# Fitting a minibinder to a Bacteroidota four-helix bundle protein

The site on this four-helix bundle protein from Bacteroidota posed a problem of mixed chemistry. Aliphatic and aromatic side chains lay beside lysines, carboxylates and open backbone groups, so a binder had to cover a greasy surface while leaving its polar neighbors either hydrated or paired. All structures were computed rather than measured, as was every verdict on whether a change strengthened, weakened or maintained binding.

Target sequence: MEYIELEVWKESRIWVNNLYEITKKFPKDELYRLTSQMRRSAVSIPSNIAEGCGRRTSADTIQFLHVSRGSLYELETQLYLALDQNYVETEKHQILLSQILKCKKLLNGFINYYKIDKL

Starting binder sequence: QINLDGKNGKEVIEALYEEQDEELPKLSDEKQEILDDAIYELAMMAQLMEKKSDNEKTKKRVMKEIKKRLKELEKKLAQ

Predicted starting complex, target first:
């Protein structure tokens, strides 16, 4: 399956690029702390979607999609922490949060599709 | 109320987003979130149905589930 055409993968890829640009502005002492943690969480999202698409069974696919969903929640938390430190402006934070919420819903639809196919 | 009979996955996605645009301004903040959640989930299911079209049985089951969830959504929004 060509995962690069899926809306959920495309949105997560764009989102990762935006996250990298935002975290470039974080204080240098966060490079190996909040910055690296947020970037790791962000990259995990499209990576596990792609890996799930390479699996043979719906059950295996769903497991990887759950990892992606877990990373979305982790990243959402990290964005609130960044806001608390004033690393991200309120307006930008709201935009990023909205993008995360959209990605969560697309991912839930992906999971639901495979649950129907498994049944 | 959306009629999805005879629609392919692309047409379903278009119908879902049109319903979202039309209904969203009429809803309370809580109901707006309920509508958004459902529309993005259903749109992704429809995209997968269209792209994977490996058999008609799966396609029919996915469409049936989309229709079921739309009815449930309409009930929630009517409360």
């Amino acid at each position: 399956m060509e995962y690069i055409e899926l809306e959920v993968w495309k949105e997560s890829r764009i989102w990762v690029n935006n996250l990298y640009e935002i975290t470039k502005k974080f204080p240098k002492d966060e490079l190996y702390r909040l910055t690296s943690q947020m970037r790791r969480s962000a990259v995990s999202i499209p990576s596990n979607i792609a890996e799930g698409c390479g699996r043979r069974t719906s059950a295996d696919t769903i497991q990887f999609l759950h990892v992606s969903r877990g990373s979305l929640y982790e990243l959402e938390t990290q964005l609130y922490l960044a806001l608390d430190q004033n690393y991200v402006e309120t307006e930008k934070h709201q935009i990023l949060l909205s993008q995360i919420l959209k990605c969560k819903k697309l991912l839930n639809g992906f999971i639901n599709y495979y649950k129907i196919d498994k049944l | 109320q959306i009629n999805l009979d005879g629609k392919n996955g692309k047409e379903v996605i278009e119908a879902l987003y049109e319903e979202q645009d039309e209904e969203l301004p009429k809803l309370s903040d809580e109901k707006q979130e309920i509508l958004d959640d459902a529309i993005y989930e259903l749109a992704m299911m429809a995209q997968l149905m269209e792209k994977k079209s490996d058999n008609e049985k799966t396609k029919k089951r996915v469409m049936k589930e989309i229709k079921k969830r739309l009815k449930e959504l309409e009930k929630k929004l009517a409360q």

The 79-residue binder laid its second helix across target Leu6, Val8 and the helical stretch from Lys102 to Tyr113. Its third helix reached target Ile116 and Asp117. Each mutant was made from, and compared with, the parent sequence, meaning the best design up to that point.

## 1. M49F

M49F, in the binder's second helix, was predicted to diminish binding. Met49 had only grazed target Tyr113, and the mutant could not be placed reliably on the target. A rigid ring may have fitted less easily than flexible methionine, but so marginal a contact did not explain the result.

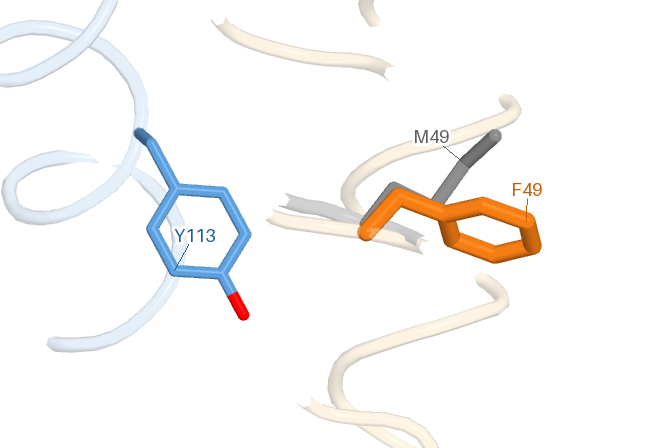
M49F beside target Tyr113, with the old side chain in gray, the new one in orange and the target in blue. These views use one predicted model apiece and draw its polar contacts as dashes; the text follows the consensus of the predictions, so the two can differ.

## 2. L48H

The L48H mutant ranked worse. Binder Leu48, on the second helix, had nestled against target Leu6, Phe110 and Tyr113. No dependable complex emerged with histidine, whose polar ring was probably a poor match for this hydrophobic cluster in both shape and chemistry.

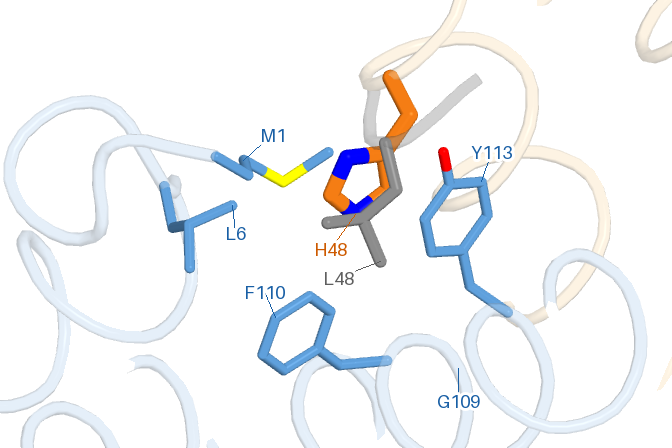
L48H with target Met1, Leu6, Gly109, Phe110 and Tyr113.

## 3. K51R

K51R was predicted to be neutral and was not kept. Binder Lys51, at the end of the second helix, had formed a salt bridge with target Glu5 and touched Leu6. Arginine merely rested against Glu5, suggesting that the salt bridge contributed little.

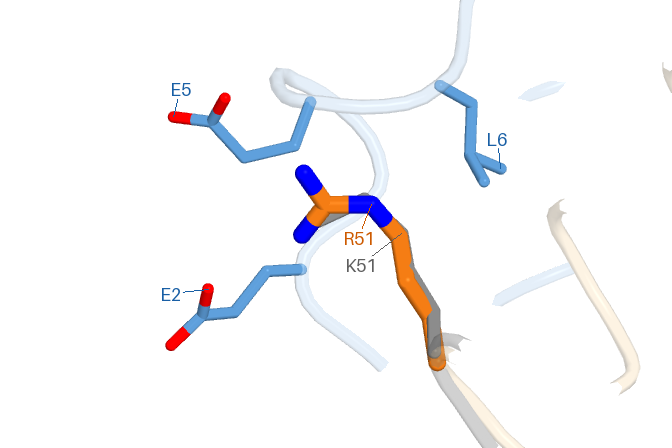
K51R near target Glu2, Glu5 and Leu6.

## 4. E65L

E65L, on the third helix, was computed to be unfavorable. Binder Glu65 had leaned on target Ile116, seemingly a natural partner for leucine, yet the mutant's placement was uncertain. The old contact offered no explanation, although a partly exposed position might prefer a side chain with a water-soluble tip.

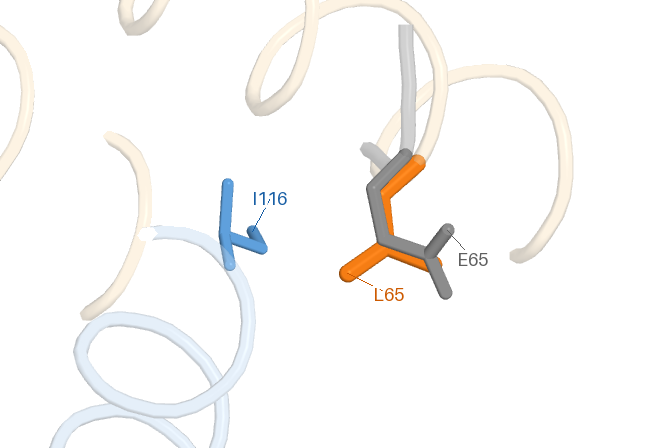
E65L next to target Ile116.

## 5. L48W

L48W was predicted to be deleterious. Tryptophan offered more nonpolar surface than binder Leu48, but gave no well-defined binding mode. Its indole was probably too bulky for the space among target Leu6, Phe110 and Tyr113.

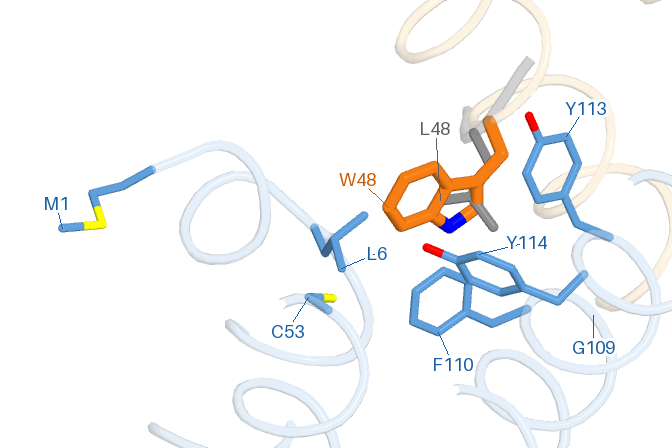
L48W among target residues including Leu6, Phe110, Tyr113 and Tyr114.

## 6. E41D

The E41D mutant was inferior by the score. Binder Glu41, on the second helix, had lain against target Asn108 and Gly109, whereas the aspartate model was too uncertain to interpret. Since the charge was preserved, the likelier causes were aspartate's shorter reach and lower helix propensity.

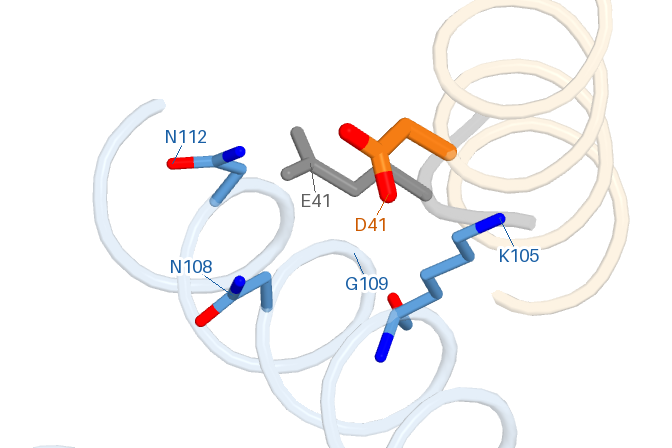
E41D with target Lys105, Asn108, Gly109 and Asn112.

## 7. Q47Y/M49Y

Together, Q47Y/M49Y were predicted to diminish binding. On the binder's second helix, Gln47 had hydrogen-bonded to the backbone of target Glu5 and Glu7 and touched Leu6, while Met49 brushed target Tyr113. The mutant had no trustworthy docking arrangement. Tyrosine could hardly reproduce an amide's donor and acceptor geometry, but a ring at position 49 had already fared poorly, so either change could have been responsible.

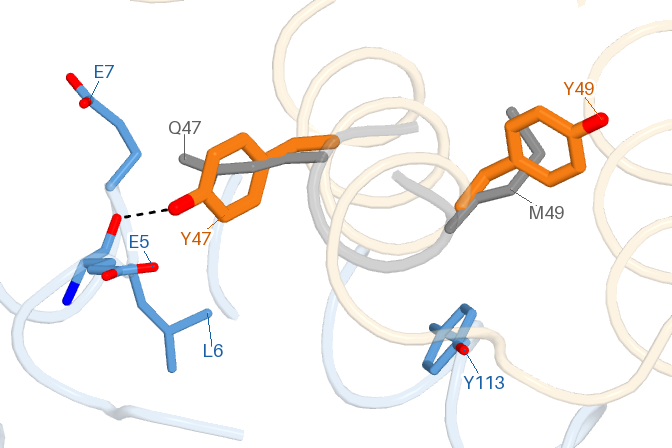
Q47Y/M49Y with target Glu5, Leu6, Glu7 and Tyr113.

## 8. Y17R/L48F

Y17R/L48F ranked worse than the parent sequence. Binder Tyr17, on the first helix, had made no consistent target contact, whereas Leu48 sat against target Leu6, Phe110 and Tyr113. The new contacts could not be established. Another ring at position 48 was the natural suspect, although its effect could not be separated from that of the arginine.

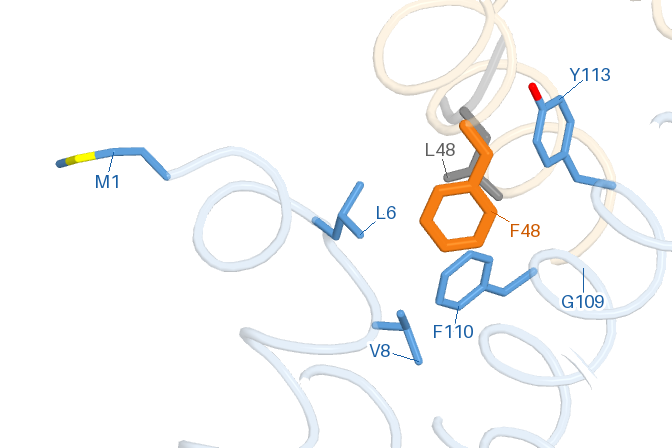
L48F with target Met1, Leu6, Val8, Gly109, Phe110 and Tyr113.

## 9. R69H

R69H left predicted binding essentially unchanged, and the starting design remained the parent sequence. Binder Arg69 had reached from the third helix to target Asn112, while histidine found no lasting partner. That peripheral contact appeared dispensable.

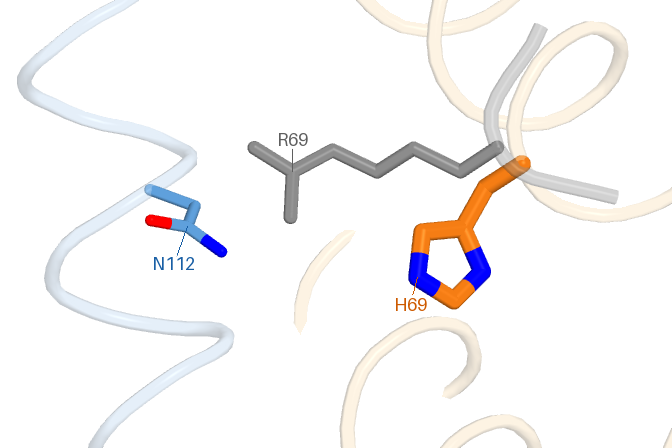
R69H near target Asn112.

## 10. L48I

L48I was predicted to boost binding and was carried forward. Binder Ile48 retained leucine's contacts with target Leu6, Phe110 and Tyr113 and added Met1. Elsewhere, binder Met49 and Thr58 settled against target Tyr113, and binder Arg61 against target Ile116.

Isoleucine matched leucine in size and greasiness but branched closer to the backbone. That shape plausibly let both helices seat more snugly, at a position where every mutant bearing a ring had ranked worse.

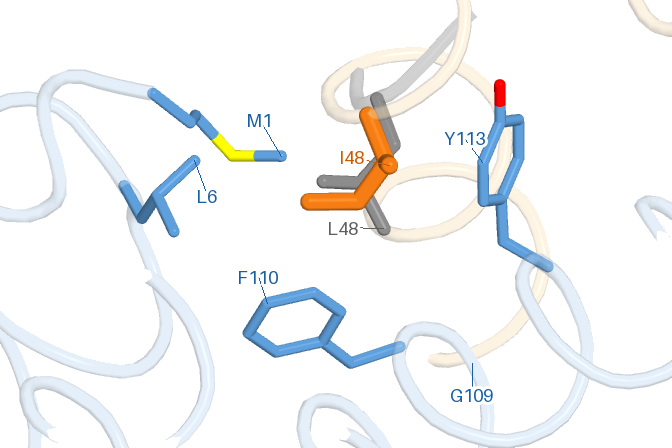
L48I with target Met1, Leu6, Gly109, Phe110 and Tyr113.

## 11. T58S

T58S was computed to be unfavorable relative to the new parent sequence. On the binder's third helix, serine kept threonine's hydrogen bond to target Asp117 but lost its packing against Tyr113 and Asp117. Binder Tyr40, Lys52 and Val62 also lost contact with target Leu106, Tyr114 and Ile116, respectively.

Gains elsewhere, including a salt bridge from binder Arg61 to target Asp117, did not compensate. Threonine's methyl group therefore seemed to help position the helix.

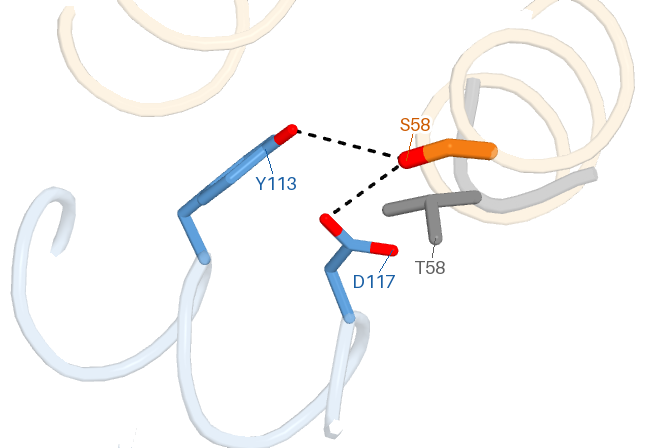
T58S beside target Tyr113 and Asp117.

## 12. M44E

M44E was predicted to be strongly deleterious. Binder Met44 had extended from the second helix into the heart of the site, among target Leu6, Val8, Leu106, Gly109 and Phe110. Glutamate yielded no credible complex, presumably because its carboxylate would have had to shed water with no countercharge to meet it.

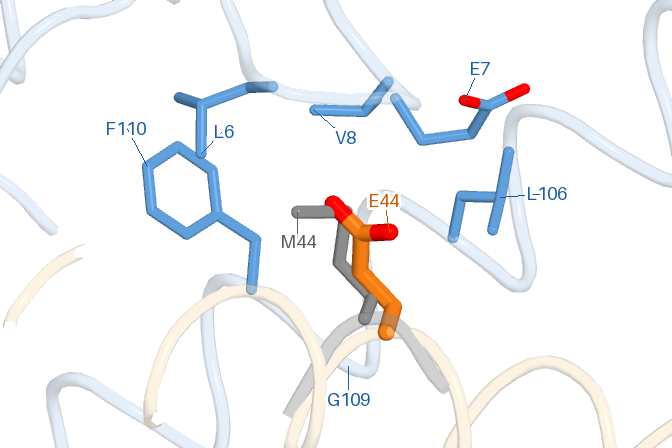
M44E with target Leu6, Glu7, Val8, Leu106, Gly109 and Phe110.

## 13. M44K

The M44K mutant ranked far worse, and its position on the target was unresolved. Lysine was long and flexible like binder Met44, but would have brought an ammonium group to the nonpolar patch around target Leu106 and Phe110. With both signs of charge heavily penalized, the cost of burying a charge was the simplest interpretation.

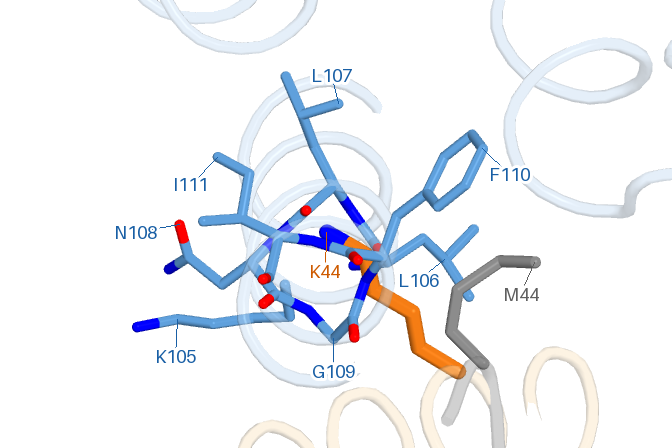
M44K laid onto the parent sequence's pose, with target residues Lys105 through Ile111.

## 14. D37Q/K51Y

D37Q/K51Y was superior by the score and became the parent sequence, with Ile48 retained. On the second helix, binder Gln37 still lay against target Lys105 but lacked aspartate's salt bridge. Binder Glu33 took over that pairing, and Glu41 also met the lysine. Binder Tyr51 gave up the salt bridge to target Glu5, kept a contact with Met1 and spread across Glu2, Tyr3 and Leu6.

Binder Tyr17 gained a hydrogen bond to target Glu7, while those from binder Glu41 to target Asn112 and binder Gln47 to the target Glu5 backbone disappeared. Broader coverage of the target's N-terminus may have helped, but neither change was tested alone.

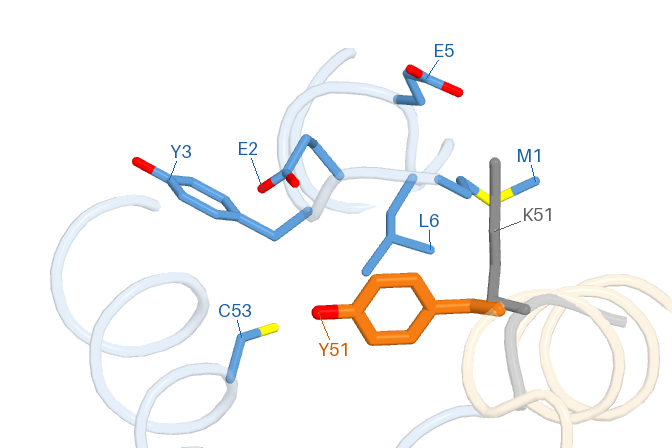
K51Y with target Met1, Glu2, Tyr3, Glu5, Leu6 and Cys53.

## 15. Y17A/R61D

Y17A/R61D was predicted to diminish binding sharply. Binder Ala17 lost the hydrogen bond to target Glu7. On the third helix, binder Arg61 had rested on target Leu119 and hydrogen-bonded to its backbone, whereas aspartate scarcely reached target Ile116. Repulsion from target Asp117 may have added to the cost, as might poorer packing within the binder around Ala17, but the two changes could not be disentangled.

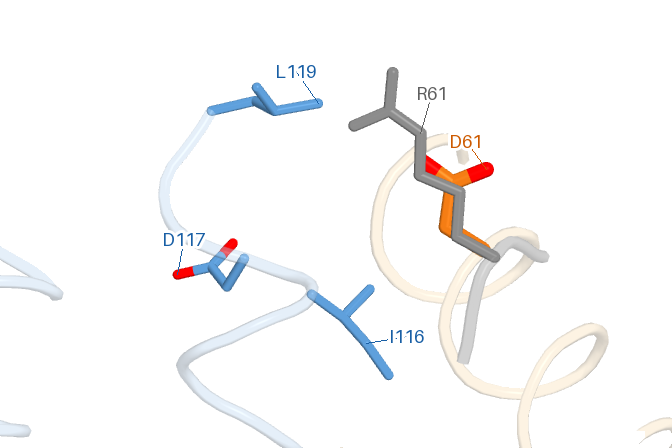
R61D near target Ile116, Asp117 and Leu119.

## 16. E50R

E50R was computed to be highly unfavorable. Binder Glu50, on the second helix, had no regular partner on the target, and the mutant could not be positioned with any certainty. The contacts thus left the result unexplained, although reversing the charge might have disturbed interactions within the binder.

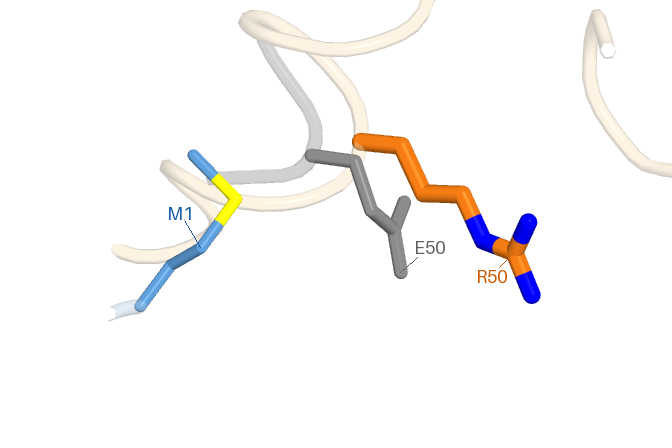
E50R with target Met1.

## 17. D36W/R61V

The D36W/R61V mutant was inferior by the score. Binder Asp36, on the second helix, had skimmed target Lys105, and tryptophan made no persistent contact. Binder Val61 lost arginine's hold on target Leu119 and only grazed Ile116, Asp117 and Lys118. Despite some gains elsewhere, binder Glu33 and Gln37 both let go of target Lys105. Arg61 had now been removed in two poorer mutants, which suggested a role for it without isolating one.

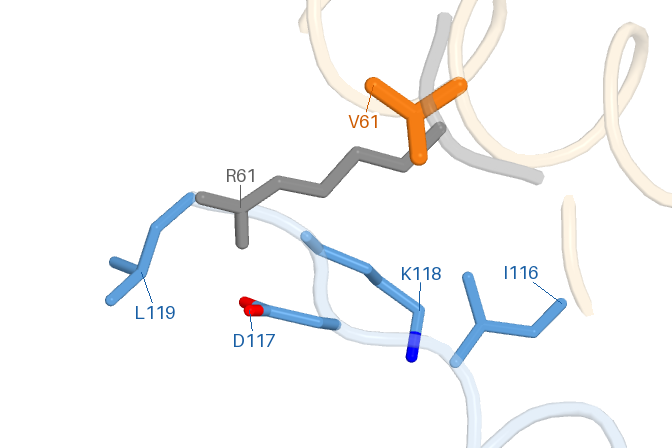
R61V with target Ile116, Asp117, Lys118 and Leu119.

## 18. Y51I

Y51I ranked about level with the parent sequence, so tyrosine stayed. Binder Ile51 held on to target Met1 and Leu6 but not Glu2 or Tyr3, while binder Gln47 regained its hydrogen bond to the target Glu5 backbone. Nonpolar contact at position 51 appeared sufficient without an aromatic ring.

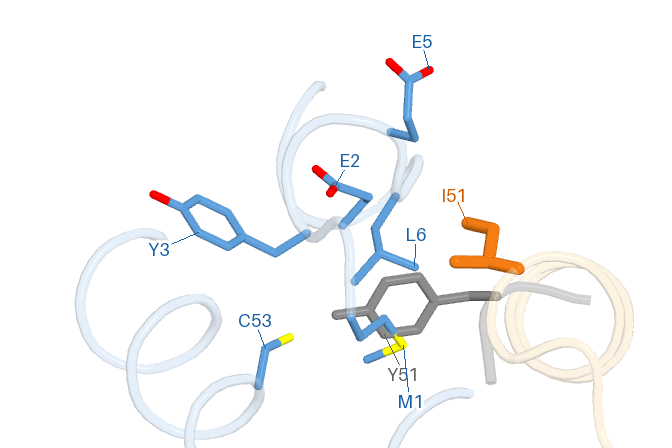
Y51I with target Met1, Glu2, Tyr3, Glu5, Leu6 and Cys53.

## 19. K52N

K52N was predicted to be beneficial and was adopted. In the loop between the binder's second and third helices, Lys52 had lain against target Tyr113 and Tyr114. Asparagine kept the first contact and hydrogen-bonded to Tyr114.

Binder Asn55 gained a hydrogen bond to target Asp117, and binder Gln47 engaged target Met1 and the Glu5 backbone, although binder Tyr17 and Arg69 lost their contacts with target Glu7 and Asn112. The shorter, neutral amide may have let the loop fit more closely.

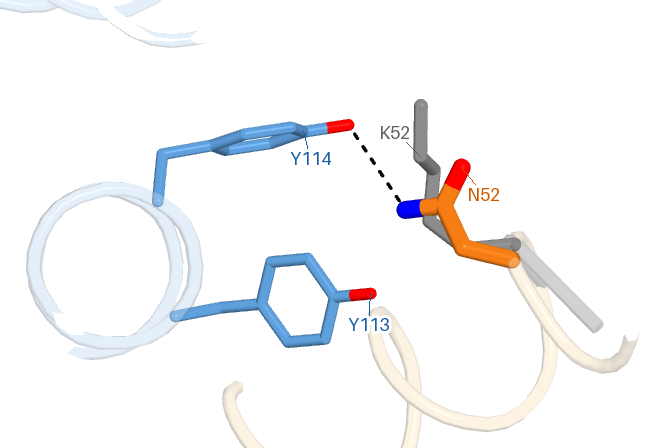
K52N beside target Tyr113 and Tyr114.

## The resulting design and the target's preferences

The best design carried D37Q/L48I/K51Y/K52N. It ranked far better than the starting design, and its interface was predicted with confidence.

Final binder sequence: QINLDGKNGKEVIEALYEEQDEELPKLSDEKQEILDQAIYELAMMAQIMEYNSDNEKTKKRVMKEIKKRLKELEKKLAQ

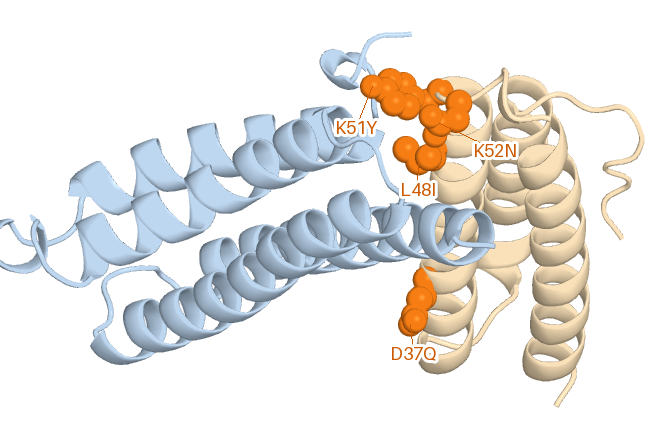
The whole final complex, with the target in pale blue, the binder in pale orange and the side chains changed by D37Q/L48I/K51Y/K52N as orange spheres.

The predictions favored a nonpolar center on the binder's second helix. Met44 covered the patch around target Leu6, Val8, Leu106 and Phe110, and Ile48 continued that surface toward target Tyr113 and Tyr114. At binder position 51, tyrosine and isoleucine served about equally against target Met1 and Leu6.

Around this center, the favored side chains combined packing with hydrogen bonding: binder Gln47 at the backbone of target Glu5 and Glu7, binder Asn52 at target Tyr114, and binder Thr58 at target Tyr113 and Asp117. Binder Glu33, Gln37, Tyr40 and Glu41 surrounded target Lys105, and binder Arg61 reached the target's C-terminus, although most of these were never tested singly.

The predictions argued most strongly against a charge at binder position 44, arginine at 50 and the Y17A/R61D pair. They also disfavored rings at 48 or 49, shortening Glu41 or Thr58, and leucine at 65. Overall, they favored an uncharged, nonaromatic core of closely matched shape, bordered by polar side chains of suitable reach.